# Nanobody mutations against an ArsR-type helix-turn-helix protein

The binder covers a largely helical surface of an HTH ArsR-type domain-containing protein from Archaeoglobales, where leucine, valine and methionine side chains lie among acidic and basic ones. The binder is a 117-residue nanobody, numbered sequentially along its chain. Every structure and outcome here is computed, and no binding has been measured.

Target sequence: MIICRKYFMEILLLLDESPMSFNELARVLKAYPDTLTRRLKEMKNAGLITDSRREGKLRYELTEKGRKAAKLVKDLRRILDELNEVIQE

Starting nanobody: DVQLVESGGGVVQPGGSLRLSCVASGYSSYLPIMGWYRQAPGKEREKVAHIIDDRFTNYADSAKGRFTISRDESKNTVYLQMNSLRPEDTAAYYCRAYNLEYAREYWGQGTLVTVSS

Predicted complex (target, then binder):
């Protein structure tokens, strides 16, 4: 399942914050370039992200489908945080 | 939990400068994105600038060329150097941090900047 692959959820969350270049994503994720390249291609093919050009620079950004997915990932992370709080009581 | 404390706001004349500081504390995980937002009376809160790690900066059009965001080596403190201030920069300025691990944002309580002649 693509949702379990490295960087998948984090890329959605980061692009929900701002359009980002490859180098920005790689820096934040501390990602291996080959793995990040492969993930971005898969997510683009799944219709979750697209290229955009701003001020002559290529950046990734979420599609409408990608924004819906990012919202679900936020909800999931919130639920996991709540579960961790219960476990640590 | 993450706490953000802003300082450096005040009253200045048009053309003046201010440097805002935001100190993050109480966190155990990486805060990859920190930034500044502002809200003028009667308006919606808007982004001014953000910094990714200590390196990639992004600015709103209204801030380009006048404001500079930076982050210290410890990455606990983010700054906004505001030059050539104008009356329309009058607003409450809020520090924001994003925790990627938990997908949570954190806000400071704000610092007031007033630019008036």

At the start, the binder's CDR1 touches target Glu17 and Val28, and CDR2 lies against target Met20, Asn23, Glu24 and Arg27. CDR3 spans target Glu10, Leu13, Leu14, Glu17, Arg77 and Asp81. Each candidate is made from and compared with the reference, the best design so far. All mutations are in the binder.

## Tyr98 to Gly and Ala103 to Pro

These CDR3 mutations give a predicted loss. In the reference, Tyr98 rests on target Glu17, and Ala103 on target Leu13 and Arg77. The candidate cannot be placed reliably, so its contacts are unknown. Glycine removes a ring and proline restricts the backbone, either of which could unsettle the loop.

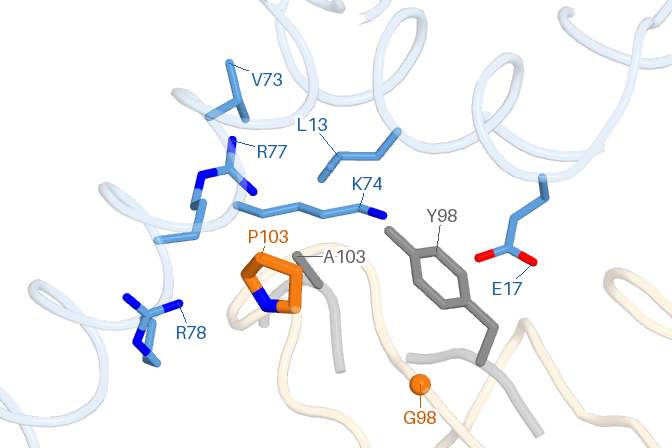
Tyr98 to Gly and Ala103 to Pro near target Leu13, Glu17 and Arg77, with old side chains gray, new ones orange and target residues blue. Dashes in these pictures mark polar contacts in a single prediction; some don't hold up in repeat predictions, and the text doesn't count them.

## Asn58 to Tyr and Tyr98 to Phe

The prediction is essentially unchanged. In CDR2, Asn58 only grazes target Arg59, and tyrosine finds no lasting partner. Phe98 keeps the contact with target Glu17 and adds Leu13, suggesting that the Tyr98 hydroxyl is dispensable. The starting design remains the reference.

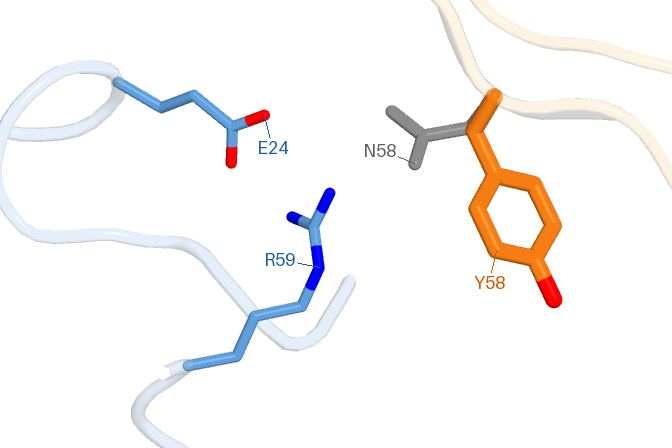
Asn58 to Tyr, with target Glu24 and Arg59.

## Asn58 to His and Tyr98 to Phe

This pair brings a predicted gain. His58 hydrogen-bonds to target Glu24, which Asn58 does not, and binder His50 gains a hydrogen bond to target Ser18. Phe98 stays on target Glu17. The previous candidate differs only at position 58, which points to histidine, whose compact polar ring may suit the nearby carboxylate. Both mutations enter the reference.

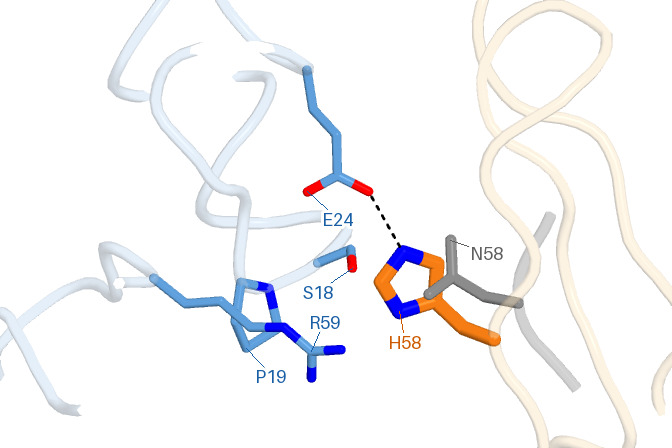
Asn58 to His, with target Ser18, Pro19, Glu24 and Arg59.

## His50 to Ala and Leu100 to Phe

A large loss is predicted. Alanine cannot make the CDR2 hydrogen bond from His50 to target Ser18. In CDR3, Leu100 sits against target Glu10, Leu13 and Leu14, whereas phenylalanine leaves Leu13 and reaches Val28 and Leu29. Binder His58 also trades target Glu24 for Ser18. The larger ring may displace the binder, but the two mutations cannot be separated here.

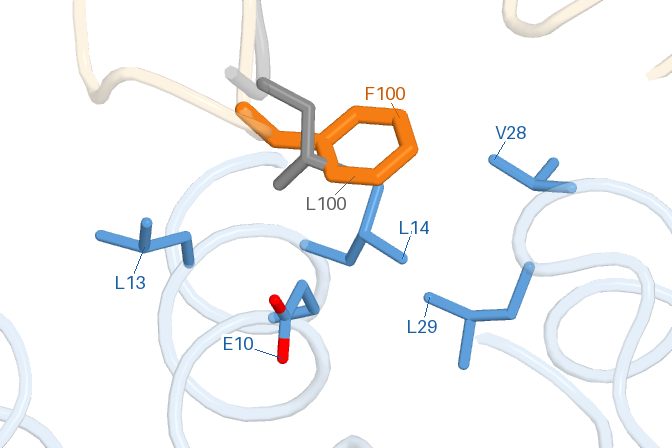
Leu100 to Phe, with target Glu10, Leu13, Leu14, Val28 and Leu29.

## Arg96 to Leu and Tyr102 to Gly

These CDR3 mutations leave the prediction about level. The salt bridge from Arg96 to target Glu17 goes, as do the Tyr102 packing and binder Arg104 salt bridge at target Asp81. New contacts from binder Pro32 to target Leu14 and binder Phe98 to target Leu13 may compensate. The reference stays.

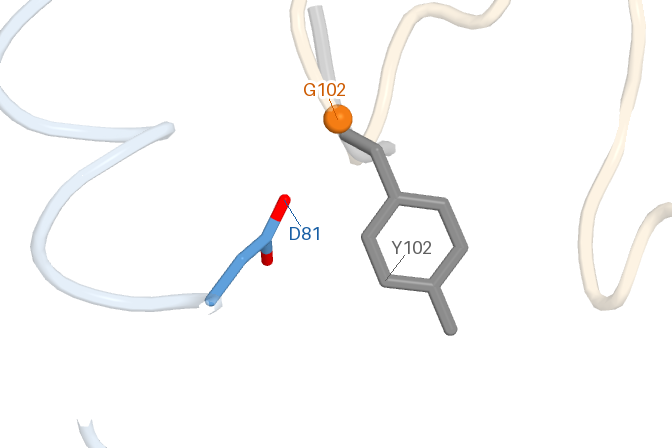
Tyr102 to Gly, with target Asp81.

## Tyr102 to Pro and Arg104 to Tyr

The outcome is a predicted loss. Pro102 only brushes target Asp81, and Tyr104 gives up the salt bridge there for a faint contact with target Arg78. Binder Glu101 and Ala103 both lose hold of target Arg77. The preceding candidate sheds the Asp81 bridge without a net cost, so the disturbance around Arg77 may matter more.

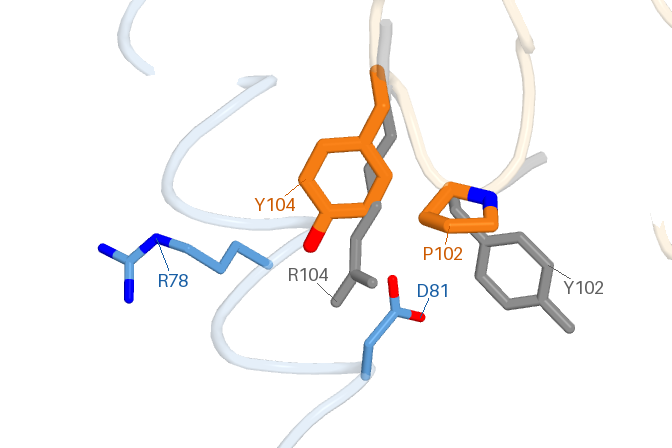
Tyr102 to Pro and Arg104 to Tyr, with target Arg78 and Asp81.

## Phe56 to Val and Phe98 to Trp

Together these produce a predicted loss. In CDR2, Phe56 spans target Glu24 and Arg27, while the shorter valine keeps only Glu24. Trp98 adds a hydrogen bond to target Glu17 and packs against Leu13, but binder Pro32, Ile33 and Asp53 lose packing on target Val28, Met20 and Arg27, respectively. Either size change could be shifting the fit.

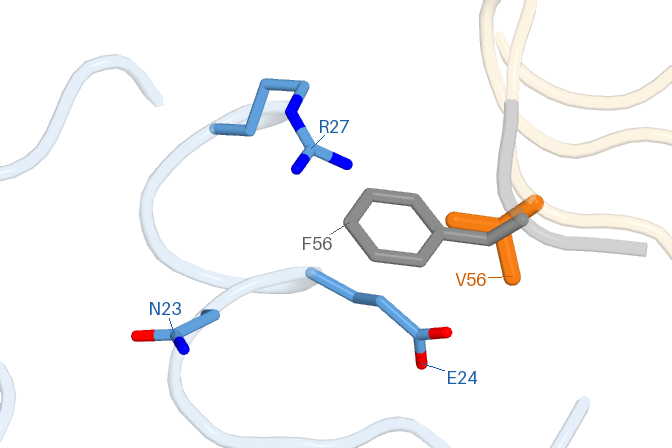
Phe56 to Val, with target Asn23, Glu24 and Arg27.

## Arg55 to His and Phe56 to Leu

A predicted loss follows these CDR2 mutations. His55 replaces a like-charge approach to target Arg27 with a hydrogen bond, which looks favorable. Leu56, however, falls short of Arg27, and binder His50 and Ile33 lose target Ser18 and Met20. The missing ring may outweigh the relief of charge.

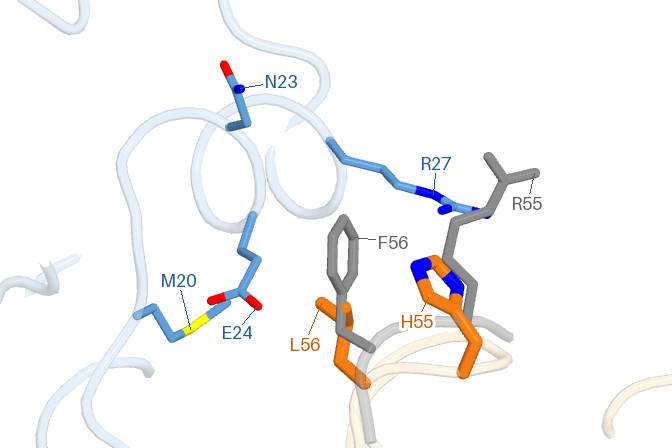
Arg55 to His and Phe56 to Leu, with target Met20, Asn23, Glu24 and Arg27.

## Arg96 to Ile and Tyr102 to Asn

There is no clear predicted gain or loss. Ile96 gives up the salt bridge to target Glu17, and Asn102 leaves target Asp81 and just grazes Arg77. Binder Pro32 and Phe98 again pick up target Leu14 and Leu13. Neither original side chain appears essential, and the reference is kept.

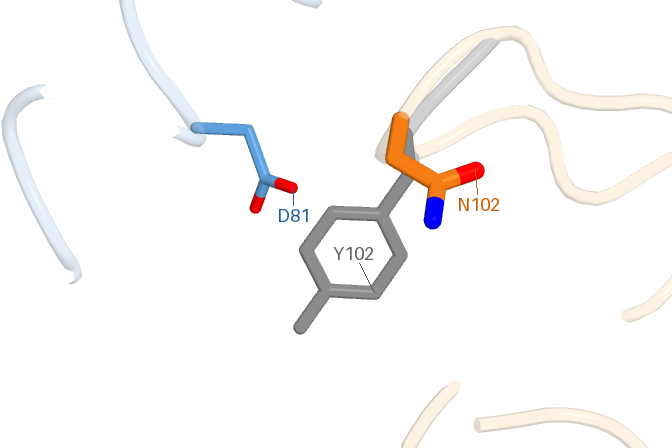
Tyr102 to Asn, with target Asp81.

## Arg55 to Val and Leu100 to Phe

This candidate shows a large predicted loss. Val55 removes the repulsion with target Arg27 but hardly contacts it. Phe100 again moves from target Leu13 toward Val28 and Leu29, this time losing its backbone hydrogen bond to Arg77. Both Phe100 candidates fare much worse, suggesting that the ring is too bulky, although it is never tested alone.

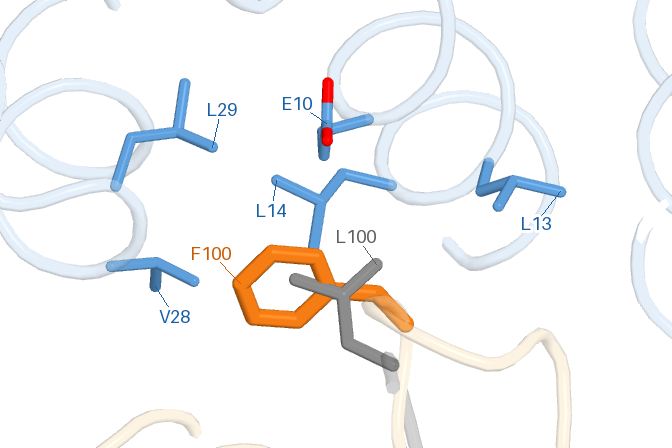
Leu100 to Phe, with target Glu10, Leu13, Leu14, Val28 and Leu29.

## Glu101 to Asp

Shortening this CDR3 side chain makes no appreciable predicted difference. Both residues hydrogen-bond to target Arg77 through their backbone, which probably explains why length matters little. Glu101 is retained.

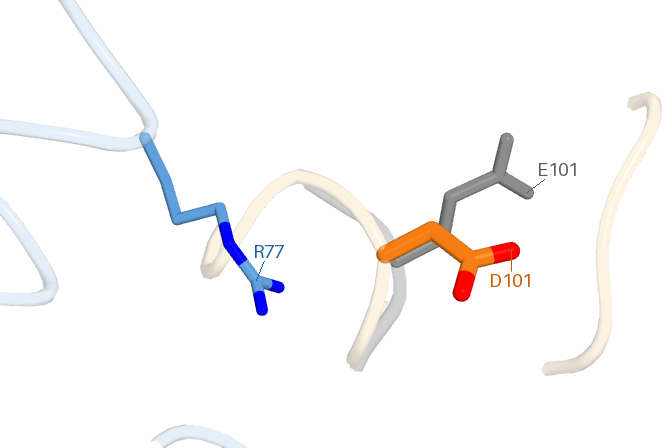
Glu101 to Asp, with target Arg77.

## Phe56 to Leu

On its own, this mutation gives a predicted loss. Leucine abandons target Glu24 and Arg27 for Met20, and the hydrogen bonds from binder His50 and His58 to target Ser18 and Glu24 disappear. The flat phenyl ring seems to cover the long Glu24 and Arg27 side chains in a way that also positions the rest of CDR2.

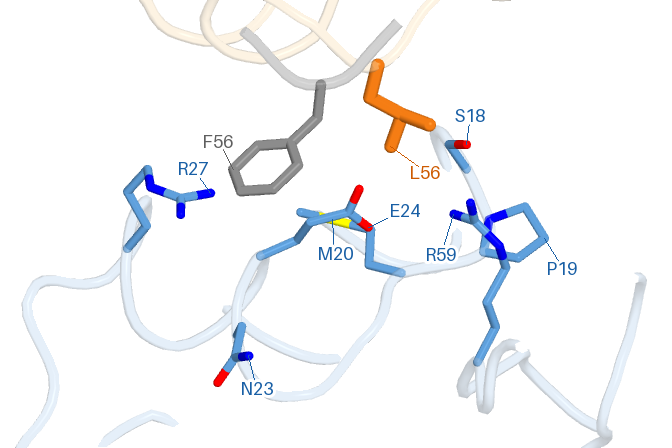
Phe56 to Leu, with target residues including Met20, Glu24 and Arg27.

## Phe56 to Ile and Arg96 to Ile

Here the predicted loss is large. The reference has Phe56 on target Glu24 and Arg27 and Arg96 paired with target Glu17, but the candidate yields no dependable arrangement to compare. Ile96 is tolerated alongside Asn102, while every aliphatic replacement of Phe56 accompanies a loss, so Ile56 is the likelier cause.

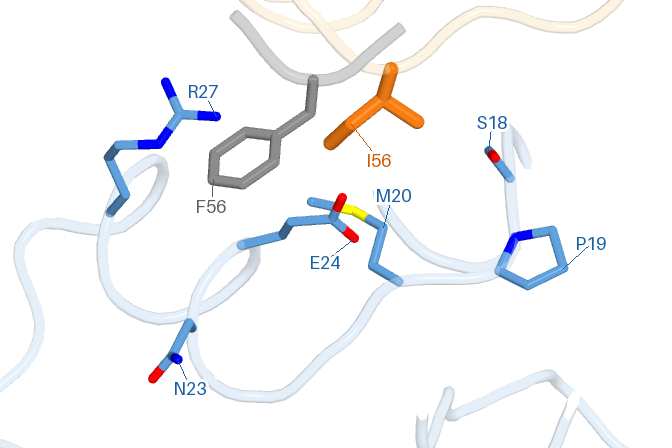
Phe56 to Ile, with target residues including Met20, Glu24 and Arg27.

## Asp53 to Leu

This CDR2 mutation yields a predicted gain. Asp53 packs against target Arg27 and forms a salt bridge with it. Leucine gives up the bridge, keeps the packing and extends to target Val28, whose backbone gains a hydrogen bond from binder Tyr30. Nonpolar contact here appears to be worth more than the ion pair. Leu53 joins the reference.

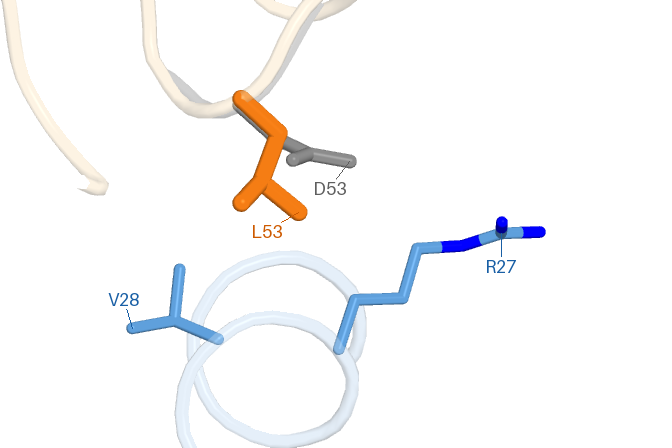
Asp53 to Leu, with target Arg27 and Val28.

## Tyr30 to Phe and Leu100 to Ile

The pair registers a predicted loss. Without its hydroxyl, Phe30 in CDR1 cannot hydrogen-bond to the backbone of target Val28, and its packing there fades. Ile100 keeps all the partners of leucine. The contacts implicate position 30, though a cost from the different branching of isoleucine cannot be excluded.

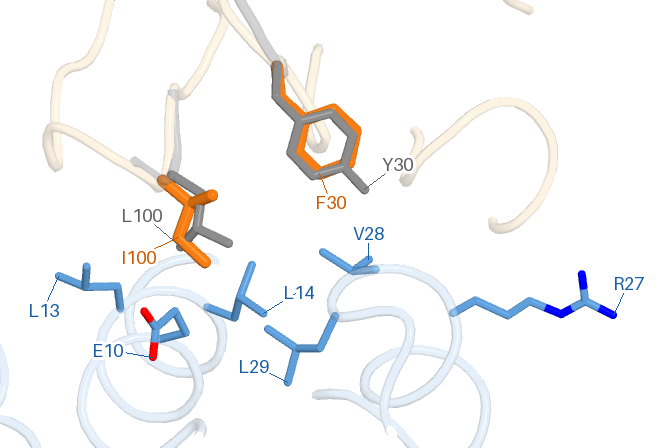
Tyr30 to Phe and Leu100 to Ile, with target residues including Leu13, Leu14 and Val28.

## Arg55 to Glu and Tyr102 to Arg

A predicted gain results. Binder Glu55 turns the repulsion with target Arg27 into a salt bridge, and binder His58 adds a hydrogen bond to target Arg59. Arg102 loses the tyrosine's packing on target Asp81 and only skims Arg77 and Asp81. The charge reversal is the more plausible source, though it is not isolated. Both mutations are carried forward.

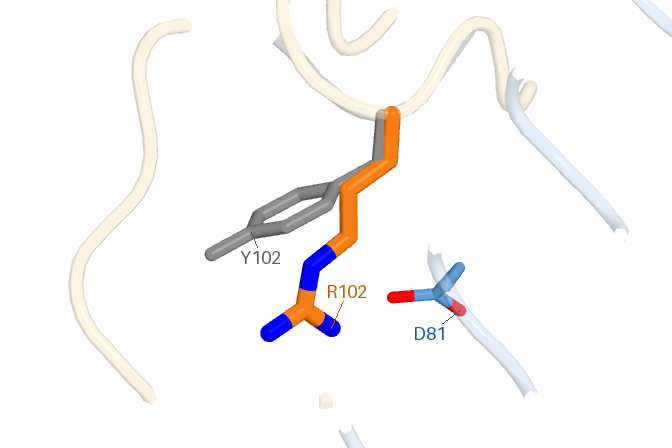
Tyr102 to Arg, with target Asp81.

## The resulting design

The best design carries Asp53 to Leu, Arg55 to Glu, Asn58 to His, Tyr98 to Phe and Tyr102 to Arg. It shows a large predicted gain over the start, with a confidently modelled interface.

Final nanobody: DVQLVESGGGVVQPGGSLRLSCVASGYSSYLPIMGWYRQAPGKEREKVAHIILDEFTHYADSAKGRFTISRDESKNTVYLQMNSLRPEDTAAYYCRAFNLERAREYWGQGTLVTVSS

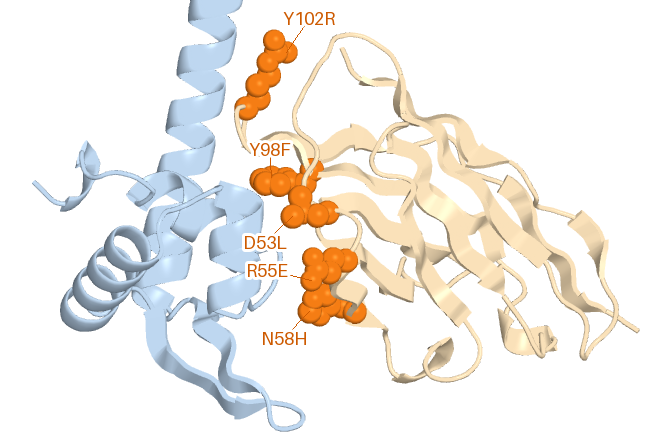
The final complex, with the target pale blue, the binder pale orange and side chains that differ from the start as orange spheres.

## What this target wants from a binder

Around target Glu24, Arg27 and Val28, the predictions favor an aromatic ring at binder position 56, leucine at 53 and, less certainly, an acid at 55. They also favor hydrogen-bonding rings nearby: binder Tyr30 for the target Val28 backbone, His50 for target Ser18, and His58 for target Glu24 and Arg59.

At target Leu13 and Leu14, the preferred fit is leucine at binder position 100, with the CDR3 backbone at 100 and 101 bonded to target Arg77. Phenylalanine at binder position 98 suffices against target Glu17. Binder positions 96 and 102 tolerate several replacements, and 101 accepts either acid.

The predictions disfavor aliphatic replacements for Phe56 and, on evidence from paired mutations, phenylalanine at 100, removal of the Tyr30 hydroxyl, and proline at 102 or 103. A salt bridge is not automatically worth keeping when nonpolar packing can take its place.